Mutations in a minibinder designed against an EthD family reductase

The target was an EthD family reductase from Cyclobacteriaceae.

Target sequence: MKKGMIKLSVLYPNVDDATFNMDYYCDHHLPLVRSLLGDHCKGVEVEKGLAGLPPPDTPAPYIVCGHLFFDSMADLHVSVNANLEQMVGDIPNFTNVQPVVQIAEVVM

Starting binder sequence: NELVEEILEQLKRLARIVKREIRRSPPGSRQRRRLELAYRLLEEAIEDMEEEGELGDRTVLVLFFAYQVLAQVEREDEERRRRRRRR

Backbone model:
């Protein structure tokens, strides 16, 4: 994504007894999010956590990370605020994990 | 501004819902503490928005948190109902 874009990150910590239904997330949740945000959302990136420090057996600190990209804070506000009830309300359908949420500006 | 008024109404509606859920929540519970935090954040956002007349940089995060807390309350309520049906 380009410098100056806004990124909304939703990070699912690898806590004890965490469950995450990846099939639902990819097949239902993300399509719902993209439909609701429409053309305001310029990109989506999703990662599955593989590993953390120290080596060799430390699990990733986040099991899944999702990122939504916007041209501006205005685009984020207009699309996300009105749809949060549906998007956040859907989270219990695929995970018992409370996400960590961050808004950031892309600097390179 | 039409977006500002829409979001202000959303914040106020959520504050009323969260306040109702506080009254329903178990005293001293983690659920109640999170609802109380959500309520304080909603009230602060409402006050700031009414005073400044514009959408604050953190409003989306306040909404996100409030909806997250309410979704968790509904999940926990369903779990309690399922356990009672098992007798």
């Amino acid at each position: 994504m380009k410098k100056g874009m806004i990124k909304l990150s939703v990070l699912y910590p690898n806590v004890d007894d965490a469950t995450f239904n990846m099939d639902y997330y990819c097949d239902h949740h993300l399509p719902l999010v993209r439909s609701l945000l429409g053309d305001h959302c310029k990109g989506v990136e999703v990662e599955k956590g593989l590993a953390g420090l120290p080596p060799p057996d430390t699990p990733a600190p986040y099991i899944v990370c999702g990122h939504l990209f916007f041209d501006s804070m205005a685009d984020l506000h207009v699309s996300v605020n009105a749809n949060l009830e549906q998007m956040v309300g859907d989270i219990p359908n695929f995970t018992n994990v409370q996400p960590v949420v961050q808004i950031a500006e892309v600097v390179m | 501004n039409e977006l500002v008024e829409e979001i202000l109404e959303q914040l106020k509606r959520l504050a009323r819902i969260v306040k109702r859920e506080i009254r329903r929540s178990p005293p001293g519970s983690r659920q109640r503490r999170r609802l109380e935090l959500a309520y304080r954040l909603l009230e602060e956002a409402i006050e700031d928005m009414e005073e400044e007349g514009e959408l604050g940089d953190r409003t989306v995060l306040v909404l996100f948190f409030a909806y997250q807390v309410l979704a968790q309350v509904e999940r926990e309520d369903e779990e309690r109902r399922r356990r009672r049906r098992r007798r």

All structures and binding outcomes described here were predicted by computation, and none was measured.

(1) With Leu3Tyr + Glu6Val + Leu63Thr + Phe64Val, predicted binding went down relative to the starting design, which remained the current lead. Binder Phe64 had rested against target Leu84, Val88 and Val101, Leu63 against Asn81 and Leu84, and Leu3 against Val78, while Glu6 only grazed Ala82. The mutant could not be placed reliably, but smaller side chains at 63 and 64 may have left a hydrophobic patch poorly covered.

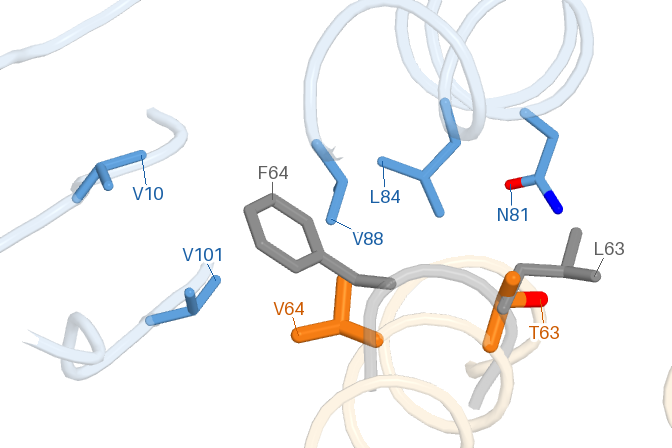
Phe64Val and Leu63Thr near target Leu84, Val88 and Val101, with old side chains in gray, new ones in orange and target residues in blue. Dashes in these pictures mark polar contacts in a single prediction; only those that persist from model to model count as bonds in the text.

(2) In silico, Asp57Gln + Leu61Met + Arg75Lys left affinity about the same. Binder Met61 kept the leucine's contact with target Ile103 and also reached Val101, as a flexible hydrophobic replacement might. Gln57 stayed peripheral, and Lys75 only brushed target Asn96, against which the arginine had packed. The mutations were not kept.

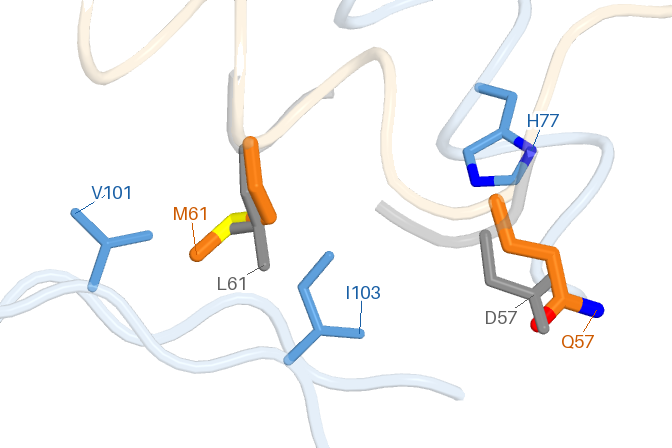
Leu61Met and Asp57Gln with target His77, Val101 and Ile103.

(3) Once the binder acquired Gln10Phe + Arg34Tyr, the modelled complex was less stable. Binder Gln10 had hydrogen-bonded to the backbone of target Asn81, which a phenylalanine side chain cannot do, whereas Arg34 had scarcely reached target Gln98. Losing that bond was a plausible cause, although the mutant's position on the target was uncertain.

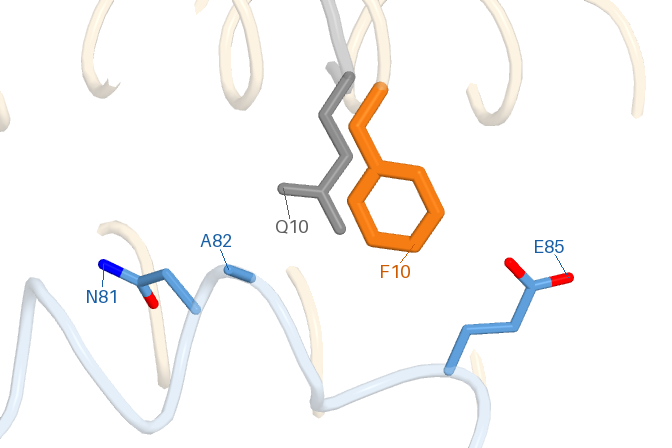
Gln10Phe beside target Asn81, Ala82 and Glu85.

(4) For Glu6Asp + Tyr67Arg + Gln68Glu, computed binding fell sharply. Binder Tyr67 had lain across target Leu84, Glu85 and Val88, and Gln68 had hydrogen-bonded to target Gln98; Glu6 was marginal. No dependable binding geometry emerged. Putting charges in place of both the ring and the amide probably suited this partly hydrophobic surface poorly.

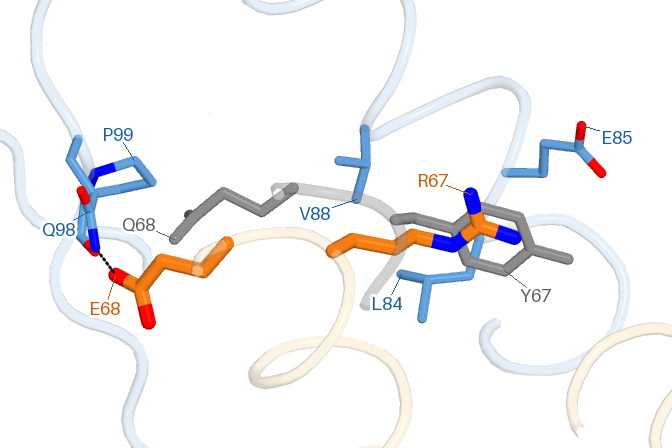
Tyr67Arg and Gln68Glu with target Leu84, Glu85, Val88 and Gln98.

(5) In silico, Phe64Leu + Ala71His lowered affinity. Binder Ala71 had made no lasting contact, while Phe64 had covered target Leu84, Val88 and Val101. The new contacts could not be determined, but a second decline with an aliphatic residue at 64 suggested that hydrophobicity alone did not replace the broad ring.

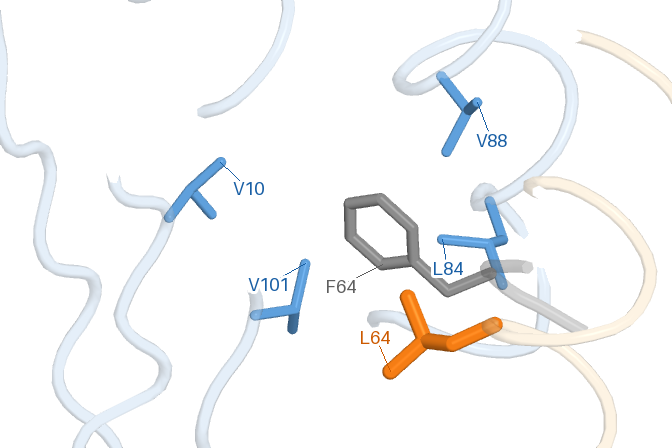
Phe64Leu among target Val10, Leu84, Val88 and Val101.

(6) With Leu55Thr + Val60Tyr + Ala71Lys in the binder, the complex was predicted to be much less stable. Binder Val60 had sat among target Leu76, His77, Val80 and Asn81, and Leu55 against His77, with position 71 outside the interface. The mutant had no well-defined placement. Tyrosine may have been too bulky for the space that valine occupied.

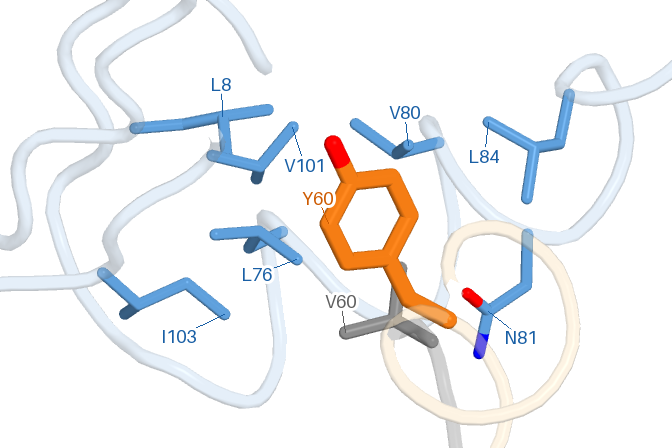
Val60Tyr among target Leu76, Val80, Asn81 and Ile103.

(7) Under Leu63Ile + Arg75Glu, predicted binding stayed roughly level. Binder Ile63 held on to target Leu84 but not Asn81, and Glu75 gave up the arginine's contact with target Asn96. Neither lost contact appeared essential, and the starting design remained the current lead.

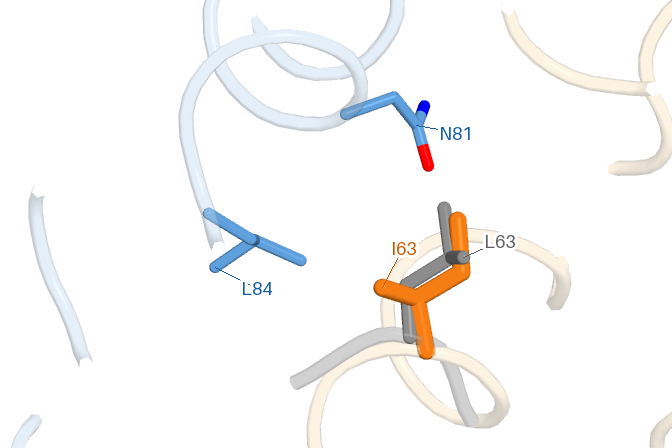
Leu63Ile beside target Asn81 and Leu84.

(8) In silico, Val60Pro + Gln68Tyr raised affinity greatly. Binder Gln68 had engaged only target Gln98; Tyr68 packed against Val88, Ile91, Gln98 and Pro99 and hydrogen-bonded to the Gln98 backbone. Pro60, near the start of the binder's third helix, where proline is readily accommodated, kept target Leu76, His77 and Asn81 and exchanged Val80 for Ile103. Elsewhere, binder Arg34 bonded to Gln98, Leu61 reached Val101 and Phe64 reached Ile91. Broader hydrophobic coverage probably explained the gain, though the two mutations were not tested separately. This mutant became the current lead.

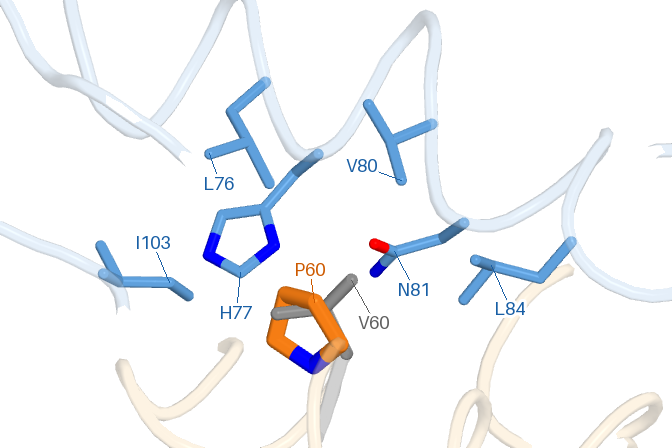
Val60Pro with target Leu76, His77, Val80, Asn81 and Ile103.

(9) When the current lead acquired Phe65Tyr + Tyr68Gly, the modelled complex became less stable. Binder Gly68 retained only a faint touch on target Val88, losing the tyrosine's packing and hydrogen bond, and Tyr65 lost a slight contact with target Gln98. Binder Leu61 picked up target Gln102, but this apparently could not make up for the missing ring.

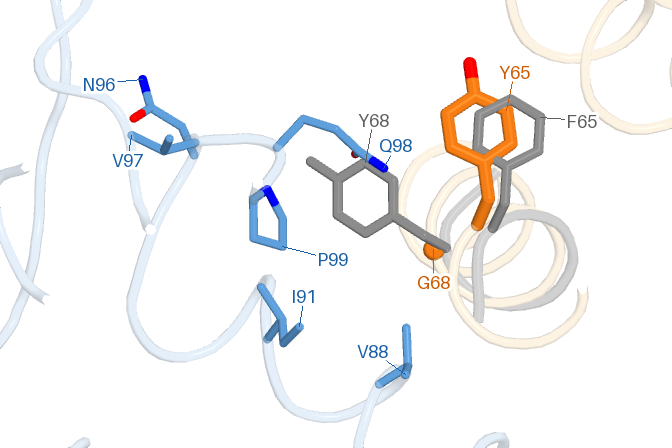
Tyr68Gly and Phe65Tyr near target Val88, Ile91, Gln98 and Pro99.

(10) With Ile7Thr + Leu37Glu + Tyr68Trp, computed binding went up. Binder Trp68 packed against the same target residues, Val88, Ile91, Gln98 and Pro99, without the backbone hydrogen bond. Thr7 touched target Asn81 more lightly than isoleucine had, and position 37 stayed clear of the target. The larger ring may have covered the patch better, although the contacts alone did not account for the gain. All three mutations passed into the new current lead.

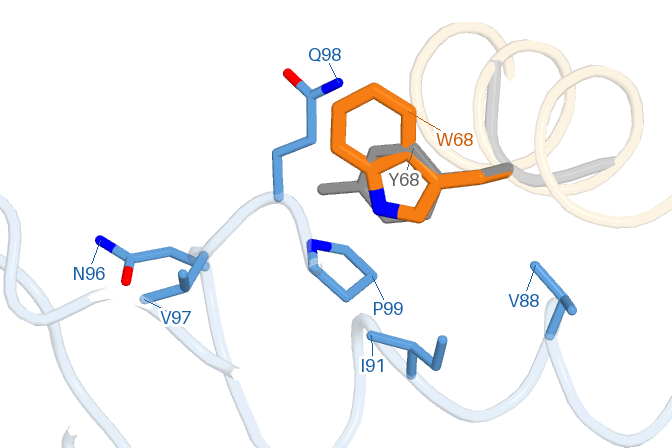
Tyr68Trp against target Val88, Ile91, Gln98 and Pro99.

(11) In silico, Gln10Asn + Arg13Glu + Leu55Phe + Tyr67Glu lowered affinity steeply. Binder Asn10 preserved the bond to the target Asn81 backbone, Phe55 still met His77, and position 13 had no persistent contact before or after. Glu67 remained against target Leu84, Glu85 and Val88 but brought a negative charge close to Glu85. Repulsion and loss of the ring were the likeliest causes, and a new contact between binder Trp68 and target Pro92 did not compensate.

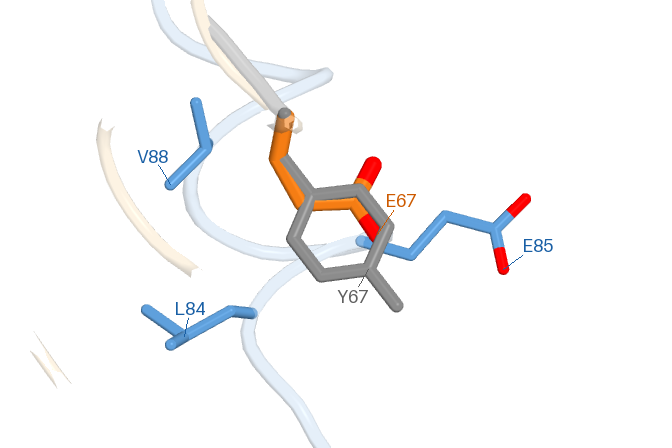
Tyr67Glu beside target Leu84, Glu85 and Val88.

(12) On acquiring Leu55Phe + Asp57Glu + Tyr67Thr, the binder was expected to form a far less stable complex. Binder Phe55 and Glu57 reproduced their predecessors' contacts, while Thr67 kept target Glu85 and Val88 but lost Leu84. Since threonine is uncharged, the ring itself seemed to matter at 67, although Leu55Phe, shared with the preceding mutant, could also have contributed.

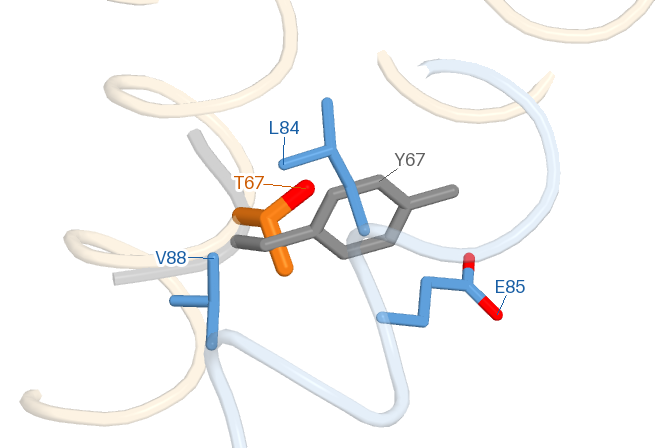
Tyr67Thr beside target Leu84, Glu85 and Val88.

(13) For Arg34Glu + Gly56Phe + Leu61Phe + Phe64Met, predicted binding dropped a long way. Binder Met64 kept target Leu84 and Val101 and found Leu8, but lost Val10, Val88, Ile91 and Pro99. Phe61 retained target Val101, Gln102 and Ile103, Phe56 only skimmed His77, and Glu34 lost a light contact with Gln98. The reduced coverage at 64 again pointed to a need for the aromatic ring.

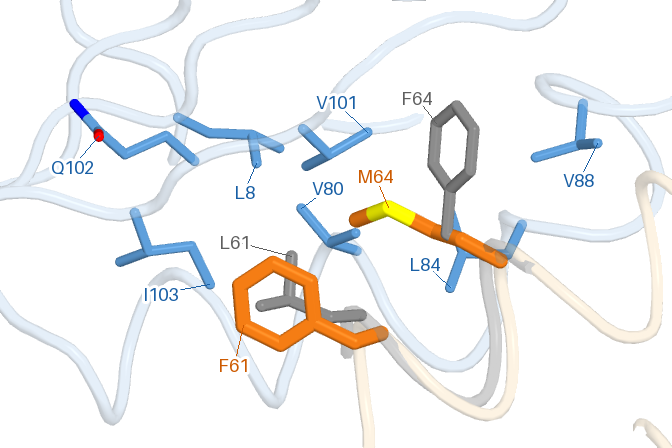
Phe64Met and Leu61Phe with target Leu8, Leu84, Val88, Val101 and Ile103.

(14) In silico, Asp57Leu + Leu61Tyr reduced affinity by a large margin. Binder Leu57 made firmer contact with target Met73, but Tyr61 only grazed Val101, whereas leucine had lain along the target strand at Val101, Gln102 and Ile103. The rigid, polar-tipped ring probably fitted that strand poorly.

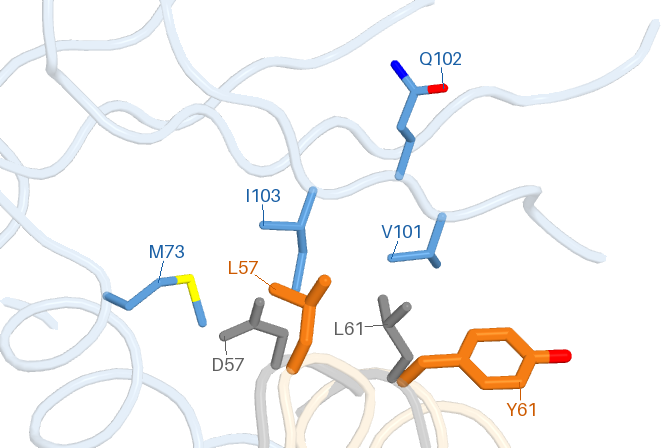
Leu61Tyr and Asp57Leu with target Met73, Val101, Gln102 and Ile103.

(15) With Leu3Tyr + Leu61Glu + Arg75Asp introduced, the computed complex was much less stable. Binder Tyr3 kept target His77 and Val78, but Glu61 held only Ile103. Asp75 lost the packing and backbone hydrogen bond that arginine now made with target Pro92, although binder Trp68 gained contact there. A carboxylate beside the hydrophobic strand was probably costly, and the shorter side chain at 75 may have added to the loss.

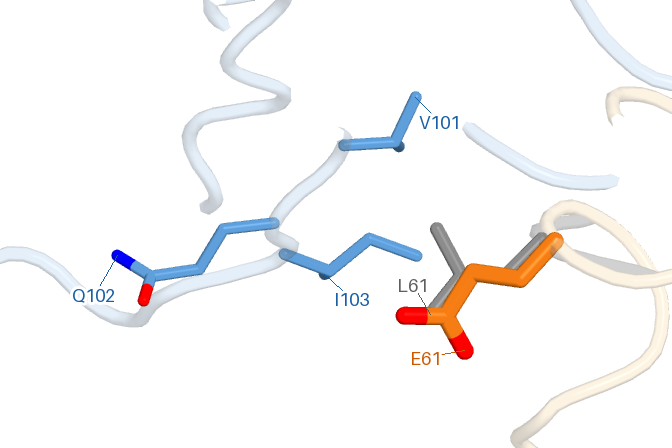
Leu61Glu beside target Val101, Gln102 and Ile103.

(16) Under Leu3Val + Glu43Asp + Gly56Ala + Ala71Asn, predicted binding rose. Binder Val3 still packed against target His77 and Val78, Ala56 and Asn71 were peripheral, and Asp43 lay away from the interface. Binder Thr7 gained a hydrogen bond to target Asn81, while Phe64 lost Val10. A small shift in seating may have helped, but the contacts singled out no mutation. All four were carried forward in the current lead.

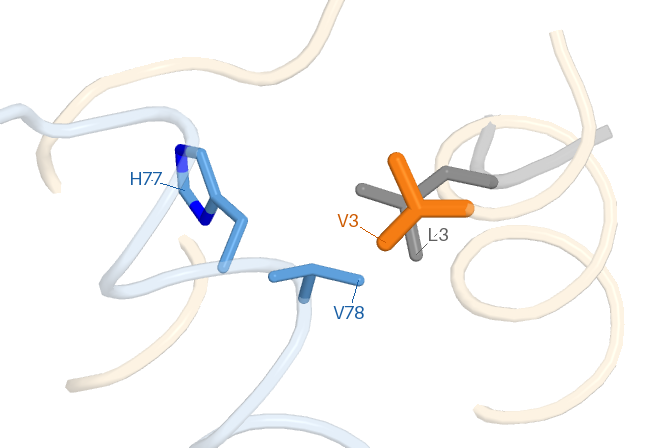
Leu3Val against target His77 and Val78.

(17) In silico, Thr59Val + Arg84Thr + Arg86Glu made little difference to affinity. Binder Val59 came just within reach of target His77, binder positions 84 and 86 stayed off the target, and Phe64 regained target Val10. Changes so far from the main contacts appeared to matter little, and they were not retained.

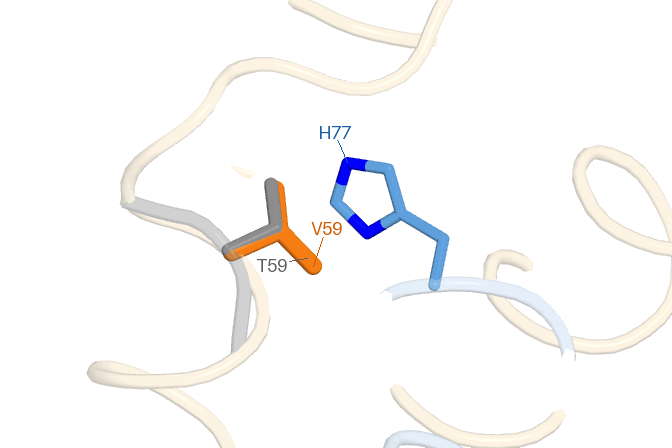
Thr59Val near target His77.

(18) Given Val3His + Leu61Thr + Phe65Ser + Trp68Ser, the binder was predicted to form a less stable complex. Binder Ser68 hydrogen-bonded to target Gln98 but gave up the tryptophan's packing across Val88, Ile91 and Val97 to Pro99. Thr61 kept only target Ile103, His3 kept only Val78, and Ser65 and Arg34 lost touch with Gln98. New hydrogen bonds from binder Ala56 to target His77 and from Asn71 to the Val88 backbone apparently could not replace the lost hydrophobic surface.

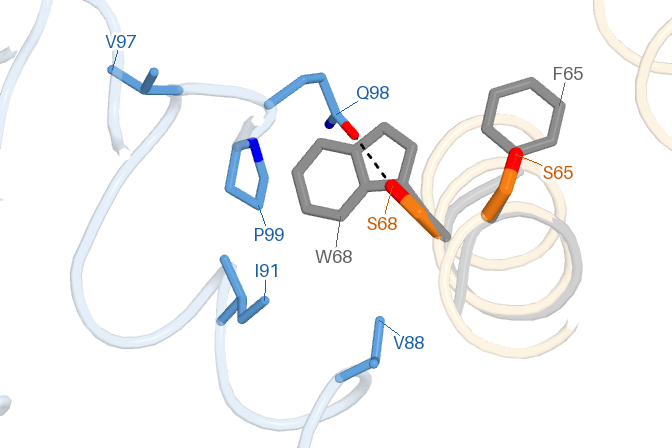
Trp68Ser and Phe65Ser near target Val88, Ile91, Val97, Gln98 and Pro99.

The best design overall was mutant 16, which had a confidently modelled interface and was predicted to bind far better than the starting design. It carried Leu3Val + Ile7Thr + Leu37Glu + Glu43Asp + Gly56Ala + Val60Pro + Gln68Trp + Ala71Asn.

Final binder sequence: NEVVEETLEQLKRLARIVKREIRRSPPGSRQRRRLEEAYRLLDEAIEDMEEEGELADRTPLVLFFAYWVLNQVEREDEERRRRRRRR

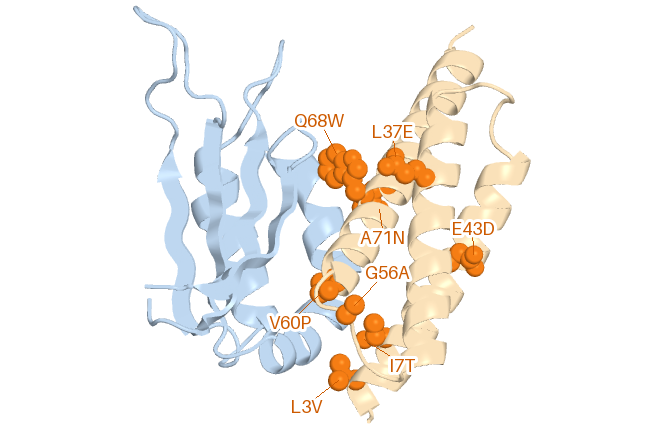
The whole final complex, with the target in pale blue, the binder in pale orange and side chains that differ from the start as orange spheres.

The predictions favored a binder whose third helix laid hydrophobic side chains across the target's helical residues 76 to 91 and the adjoining loop and strand. Three aromatic positions were central: Phe64 against target Leu84, Val88, Ile91, Pro99 and Val101; Tyr67 over Leu84, Glu85 and Val88; and tryptophan or tyrosine at 68 against Val88, Ile91, Gln98 and Pro99. Beside them, the models favored compact proline at 60 near target Leu76 and His77, leucine or methionine at 61 along Val101 to Ile103, and leucine or isoleucine at 63 against Leu84. At the rim, binder Val3 and Leu55 met target His77, Thr7 and Gln10 hydrogen-bonded to Asn81, and Arg34 bonded to Gln98.

The predictions argued against non-aromatic residues at 64 and 67, small residues at 68, a bulky ring at 60, aromatic or polar residues at 61, and negative charge next to target Glu85. Because every mutant combined several mutations, these preferences were inferences, best supported where different replacements at one position pointed the same way.